Designing a nanobody against a Paenibacillus YopX domain protein

A tryptophan on one of the target's strands, grouped with isoleucine, valine and phenylalanine side chains, marks the site studied here. The target is a YopX domain-containing protein from an unclassified Paenibacillus, and the binder is a 121-residue nanobody. All structures and binding effects are computed estimates that only experiments could confirm.

Target sequence: MRNIKFRGKRVDNGEWVHGYLIGEDVIVGEIVEWDSEYFCTEFWQKVDPATVGQFIDLPNYGVWEGDIYEFTRPWSNGALERGVVKCTEHAEWAVNAWMLTGIYEHGKPIGNIHDNPELLQGENKLG

Starting nanobody: QVQLQESGGGLVQAGGSLRLSCAASGRISDFDALGWYRQAPGKERELVATITSRGLPNYADSVRGRFTIARDNAKNTVYLQMNSLNPEDTAVYYCNAIRLLYAERRVKQYWGQGTQVTVSS

The two are predicted to dock like this:
């Protein structure tokens, strides 16, 4: 069974966990036991729902919702832009006004909004 | 106990739209998540979309932007609106509901019997 991958910060220690999201706030590992009504997983971690982000599997790149992505704007002679990877109201991935599919090859994640909020403060002042 | 019944499947031309419904025999507000899965012939069942009790949707990348999941707690029904269909969307679509058993660290799940969606070229 293919599942969408997520990350979130554990409520018990603040560390990241990666896996499969159930409900709003539980990330679990792979299924290890099951029957017709139940399954159990490798691990079960309650997370802070505000930190939950989906994995975005792009060709040759891995990006997370909530990453702070820094990229060279197309046709800009090397101008750098940074912003948060977010889902638009049309269910598409974007960084600022740019669709992620159009810019991801020209940049990289430099942090995320949960660990590195200060990276956005500098961008706001610069931009 | 809780039974899920899909409806709305059928044959549709490529580029068309279809809306699936899943009626629950109990209150859908009692579940931690509701979702749609699909299984094409010779393939494993795969996640299409989920929606939490508070209405937060999540989508597989292959359907993002084309499919919309919605819930109606008053009617105990979850919907999947499928737009811009292509032949690769041909599959049996299953409704799924999930209850978290926090104390036991187990997941209880419920499945419908499935509804066939066939997209012709």
């Amino acid at each position: 069974m293919r599942n969408i991958k997520f990350r979130g910060k554990r409520v018990d220690n603040g560390e990241w966990v990666h896996g499969y999201l159930i409900g709003e706030d539980v990330i679990v590992g792979e299924i290890v036991e099951w029957d017709s009504e139940y399954f159990c997983t490798e691990f079960w971690q309650k997370v802070d729902p505000a930190t939950v982000g989906q994995f975005i599997d792009l060709p040759n790149y891995g990006v997370w919702e909530g990453d702070i992505y820094e990229f060279t704007r197309p046709w800009s002679n090397g101008a750098l832009e940074r912003g948060v990877v977010k889902c638009t109201e049309h269910a598409e991935w974007a960084v600022n006004a740019w669709m992620l599919t159009g810019i991801y090859e020209h940049g990289k994640p430099i942090g995320n909004i949960h660990d590195n909020p200060e990276l956005l403060q500098g961008e706001n002042k610069l931009g | 106990q809780v039974q899920l019944q899909e409806s709305g499947g059928g044959l549709v031309q490529a580029g068309g739209s279809l809306r699936l419904s899943c009626a629950a025999s109990g209150r859908i507000s009692d579940f931690d998540a509701l979702g749609w899965y699909r299984q094409a012939p010779g393939k494993e069942r795969e996640l299409v979309a989920t929606i939490t009790s508070r209405g937060l949707p999540n989508y597989a990348d292959s359907v993002r932007g084309r499919f919309t999941i919605a819930r109606d707690n008053a009617k105990n029904t979850v919907y999947l609106q499928m737009n811009s269909l292509n032949p690769e969307d041909t599959a049996v679509y299953y409704c799924n509901a999930i209850r978290l058993l926090y104390a036991e660290r187990r997941v209880k799940q419920y499945w419908g019997q499935g509804t066939q969606v066939t997209v012709s070229s």

Numbering runs sequentially along each chain and follows no antibody scheme. At the start, the nanobody's CDR3 loop lies across target Ile22, Val26, Tyr38, Phe39 and Trp44, CDR2 meets target Gly23 and Glu24, and the framework reaches the target's N-terminus. Each round changes the template, the best nanobody so far, and is judged against it.

Round 1 tries Ala33Phe/Arg106Tyr/Gln109Arg, which seems to hurt predicted binding severely. In the template, Ala33 grazes target Gly23, Arg106 rests on target Tyr38 and Cys40, and Gln109 pairs its backbone with that of target Glu37. The variant cannot be placed reliably on the target, so contacts cannot identify the cause. The template stays.

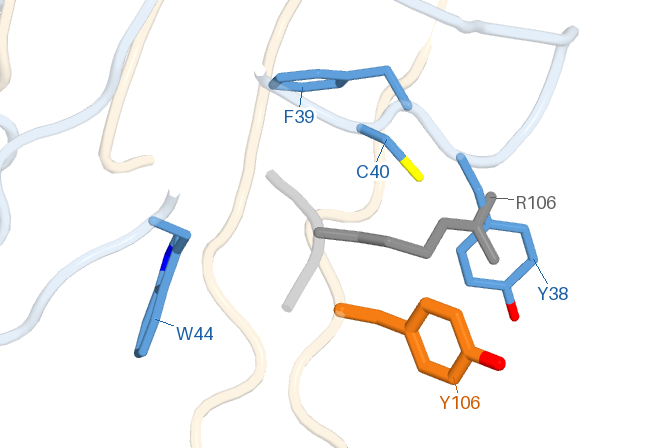
Arg106Tyr beside target Tyr38, Phe39, Cys40 and Trp44, with the old side chain gray, the new one orange and target residues blue. Only one of the repeated predictions is pictured each time, with dashes for its possible hydrogen bonds; only those that persist from model to model count as bonds in the text.

In round 2, the computed consequence of Arg106Lys is preserved binding. Lysine lies against target Tyr38 and Cys40 as arginine does, presumably because both offer a long aliphatic stem with a positive tip. Arg106 is retained.

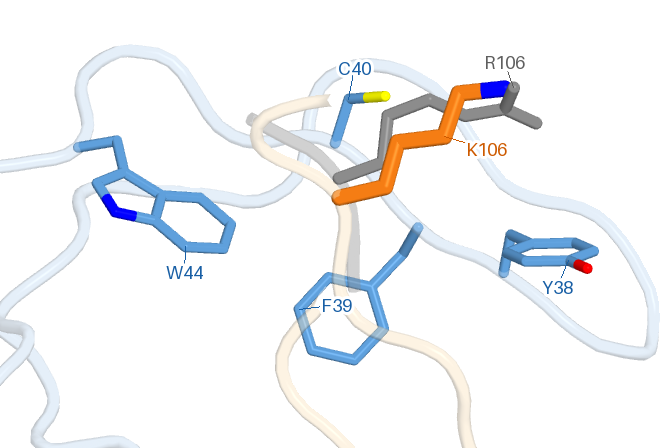
Arg106Lys with target Tyr38, Phe39, Cys40 and Trp44.

In round 3, Asp32Glu/Ala33Lys/Val107Thr leaves modelled engagement of the target about the same. In CDR1, Glu32 makes fuller contact with target Gly23, while Lys33 only brushes target Leu21. Thr107 keeps valine's contacts with target Ile22 and Phe39 but trades packing against Trp44 for a hydrogen bond. The nanobody shifts, gaining CDR3 contacts and losing some in the framework and CDR2, which may cancel out. None of the changes is kept.

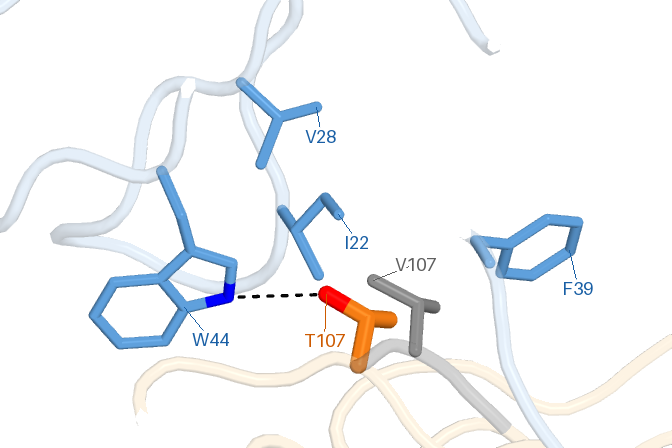
Val107Thr among target Ile22, Val28, Phe39 and Trp44.

Round 4 makes Ala33Gln, and the binder is predicted to be much tighter than the template. Where alanine hardly reaches target Gly23, glutamine hydrogen-bonds to its backbone. Glycine has no side chain to shield its main chain, so an amide of sufficient reach plausibly suits this spot. Binder Ile98 also settles against target Ile22, while binder Glu46 loses its salt bridge to target Arg2. This variant becomes the template.

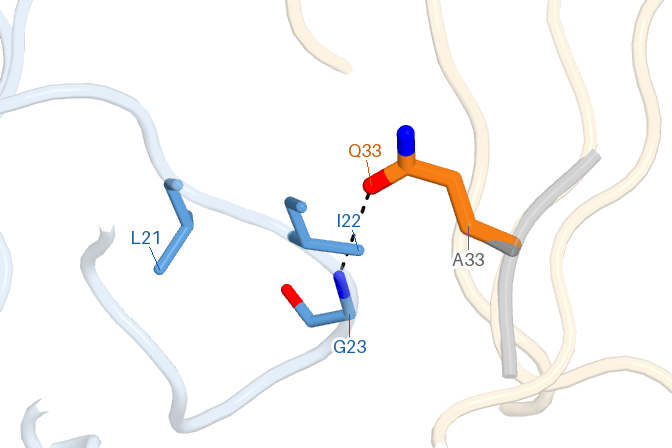
Ala33Gln next to target Leu21, Ile22 and Gly23.

In round 5, predicted binding with Leu56Arg/Tyr102Arg/Gln109Arg improves. Tyr102 hydrogen-bonds to target Asp25 and leans on Val26, whereas Arg102 forms a salt bridge with Asp25. Arg56 only skims target Glu24 and Pro49, and Arg109 keeps glutamine's contacts with target Glu37 and Phe39. Elsewhere, binder Arg64 gains a hydrogen bond to the backbone of target Ala91, and binder Arg54 loses its salt bridge to target Glu24. Positive charge near acidic target residues is a plausible explanation, but no single change can be credited. All three are carried forward.

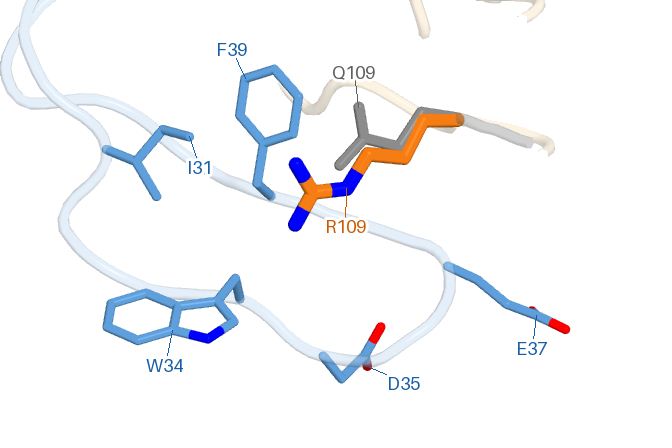
Gln109Arg with target Ile31, Trp34, Asp35, Glu37 and Phe39.

Round 6 tries Arg102Pro, which seems to hurt binding in the model. The salt bridge to target Asp25 disappears, leaving only a glancing contact with target Trp44. The lost charge pair probably matters, although proline may also constrain the loop unfavorably. Arg102 stays.

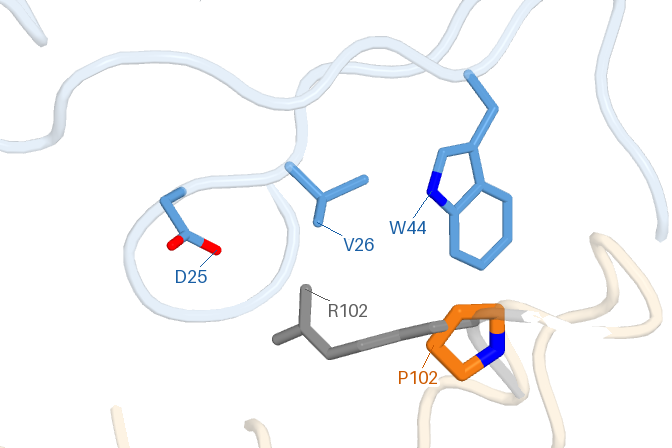
Arg102Pro near target Asp25, Val26 and Trp44.

In round 7, the expected consequence of Gln33Ala/Arg102Tyr/Arg109Gln is weakened binding. These reversions remove the hydrogen bond to target Gly23 and replace the salt bridge to target Asp25 with tyrosine's earlier contacts. Position 109 touches the same partners either way, which points to the other two positions without proving it. The template is unchanged.

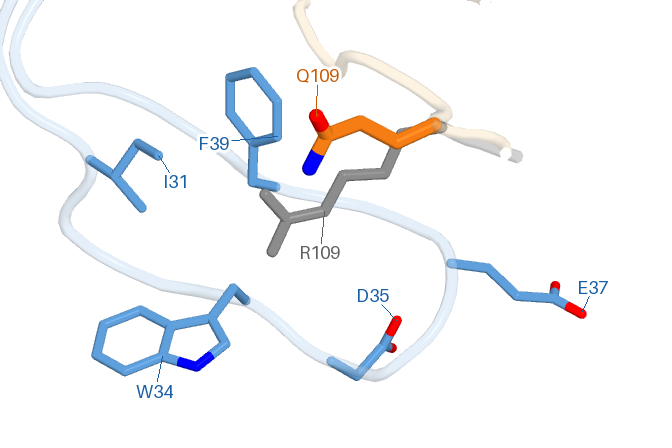
Arg109Gln with target Ile31, Trp34, Asp35, Glu37 and Phe39.

Round 8 repeats Arg106Lys on the present template, and the predicted outcome for engagement is no change. This time lysine keeps the contact with target Cys40 but lets go of Tyr38, suggesting that this position gains little from the ring. Arg106 again remains.

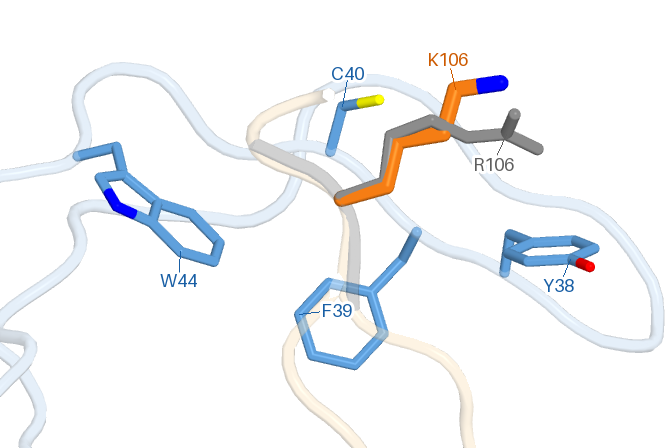
Arg106Lys alongside target Tyr38, Phe39, Cys40 and Trp44.

Round 9 makes Ser53Thr/Tyr59Asp/Arg106Leu, and computed binding is on par with the template. Position 53 stays at the fringe of target Glu24, and position 59 at the fringe of target Ile4 and Gln54. Leucine covers target Tyr38 and Cys40 as arginine does, so a positive charge at 106 appears dispensable. The changes are not adopted.

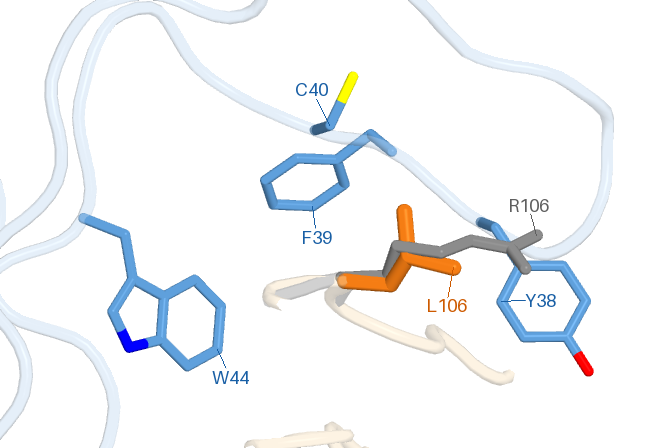
Arg106Leu with target Tyr38, Phe39, Cys40 and Trp44.

In round 10, modelled binding with Tyr59Ile/Arg105Gln/Arg106Glu worsens. Ile59 gains a backbone hydrogen bond to target Gln54, Gln105 still lies on target Trp44, and Glu106 keeps target Cys40 but loses Tyr38. Lysine loses that same contact harmlessly in round 8, so the contacts explain little. Removing two arginines and adding an acid may be unfavorable against this acid-rich site. The template stands.

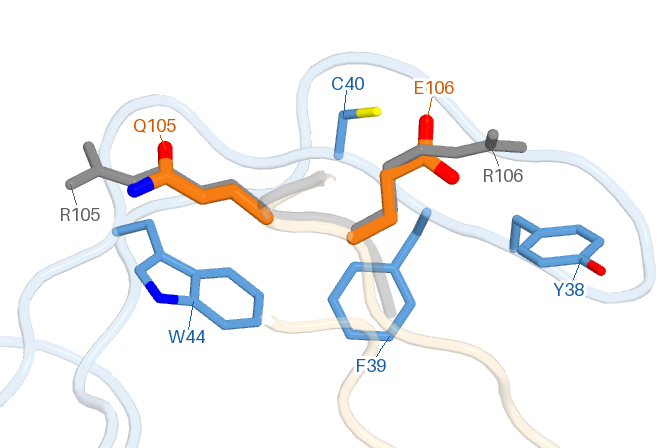
Arg105Gln and Arg106Glu with target Tyr38, Phe39, Cys40 and Trp44.

Round 11 tries Ile98Glu, which seems to help predicted binding. In the template, this isoleucine at the base of CDR3 has only marginal contact with target Ile22. Glutamate instead forms a salt bridge with target Arg2, suggesting that an acid pays off where it has a basic partner. Binder Gln33 also comes to rest on target Ile22, binder Ala60 meets target Ile4, and binder Leu47 pairs its backbone with that of target Met1. Glu98 joins the template.

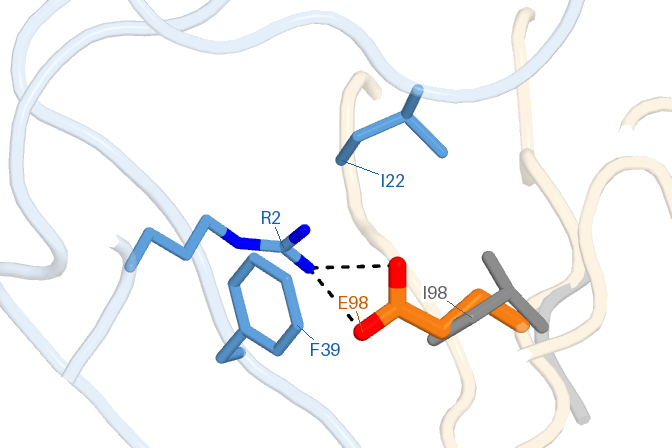
Ile98Glu with target Arg2, Ile22 and Phe39.

In round 12, the computed consequence of Leu101Asp is preserved binding. Leucine sits against target Tyr38, whereas aspartate scarcely reaches Tyr38 or Trp44. Nearby CDR3 residues lose contacts with target Cys40 and Trp44 and gain one with Glu37. Leucine's packing appears to be either minor or compensated, and Leu101 stays.

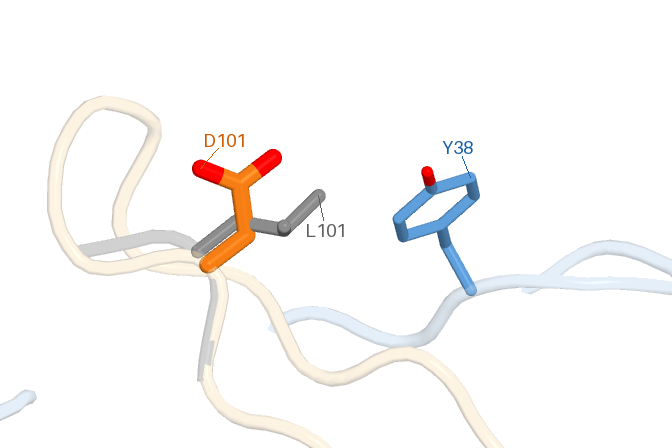
Leu101Asp beside target Tyr38.

In round 13, Thr52Ser brings no real change in predicted engagement. Serine keeps the packing against target Gly23 and Glu24 and the hydrogen bond to Glu24, so threonine's extra methyl group probably adds little. Thr52 is retained.

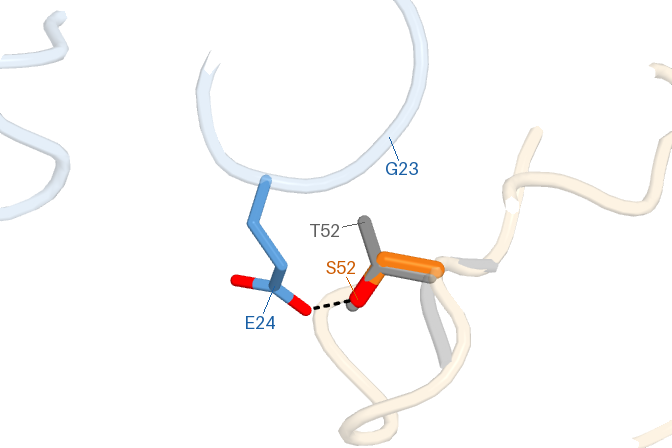
Thr52Ser beside target Gly23 and Glu24.

Round 14 makes Gln33Leu/Arg54Asp/Val107Leu, and the binder is predicted to be far looser than the template. No dependable model of the complex emerges, so any explanation rests on the old contacts. Leucine cannot make glutamine's hydrogen bond to target Gly23, aspartate would put a like charge beside target Glu24, and a larger residue at 107 may crowd target Ile22, Phe39 and Trp44. These effects cannot be separated, and all three changes are dropped.

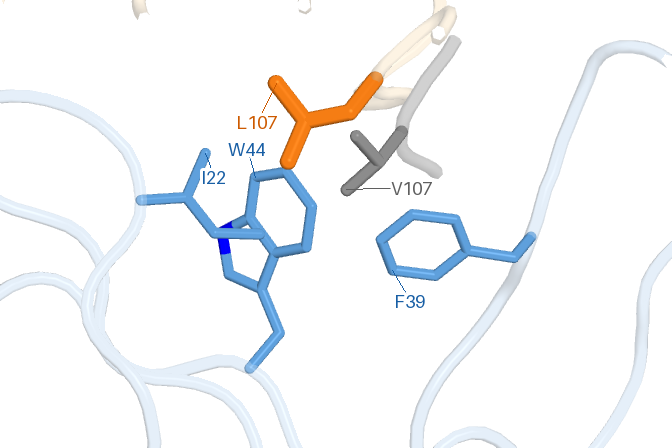
Val107Leu, laid onto the template's pose, with target Ile22, Phe39 and Trp44.

In round 15, predicted binding with Ser53Val holds. Both side chains make only faint contact with target Glu24, consistent with a tolerant position at the edge of the interface. Ser53 stays.

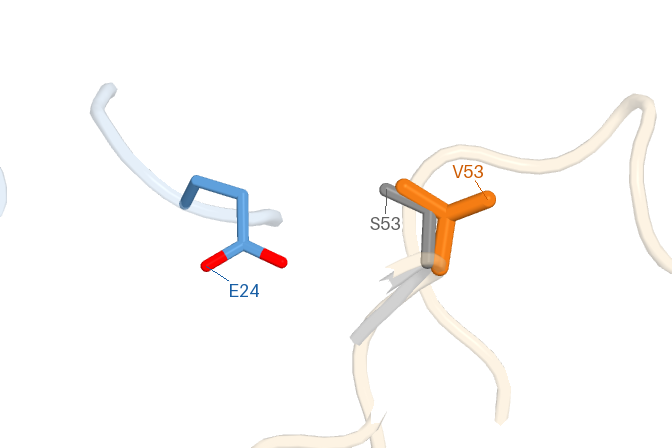
Ser53Val near target Glu24.

The best design is the template from round 11, Ala33Gln/Leu56Arg/Ile98Glu/Tyr102Arg/Gln109Arg. It is predicted to bind far better than the starting nanobody, and its interface is modelled with confidence.

Final nanobody: QVQLQESGGGLVQAGGSLRLSCAASGRISDFDQLGWYRQAPGKERELVATITSRGRPNYADSVRGRFTIARDNAKNTVYLQMNSLNPEDTAVYYCNAERLLRAERRVKRYWGQGTQVTVSS

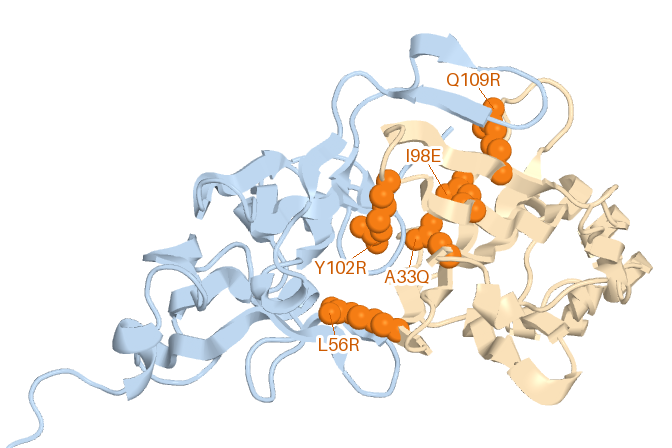
The final complex, with the target pale blue, the binder pale orange and side chains that differ from the start as orange spheres.

Against this target, the predictions favor polar side chains matched to specific partners. The clearest cases are glutamine at binder position 33 for the backbone of target Gly23, and glutamate at 98 for target Arg2. Arginine at 102 pairs with target Asp25. Arg56, which forms a salt bridge with target Glu65 in the final model, and Arg109 belong to the favored combination but are never tested alone.

These surround a hydrophobic center, where binder Leu100 and Val107 cover target Ile22, Val26, Phe39 and Trp44, and the backbones of 107 and 109 pair with target Phe39 and Glu37. Binder Leu47 holds the target's N-terminus and Arg64 meets target Gln54, Ala91 and Trp93, although neither is varied. Either small hydroxyl side chain serves at 52, positions 53, 59 and 101 show some latitude, and 106 accepts lysine or leucine.

The predictions disfavor proline at 102. On the weaker evidence of combined changes, they also argue against bulky hydrophobic residues at 33, a larger side chain at 107, and acids in place of the arginines at 54 and 106.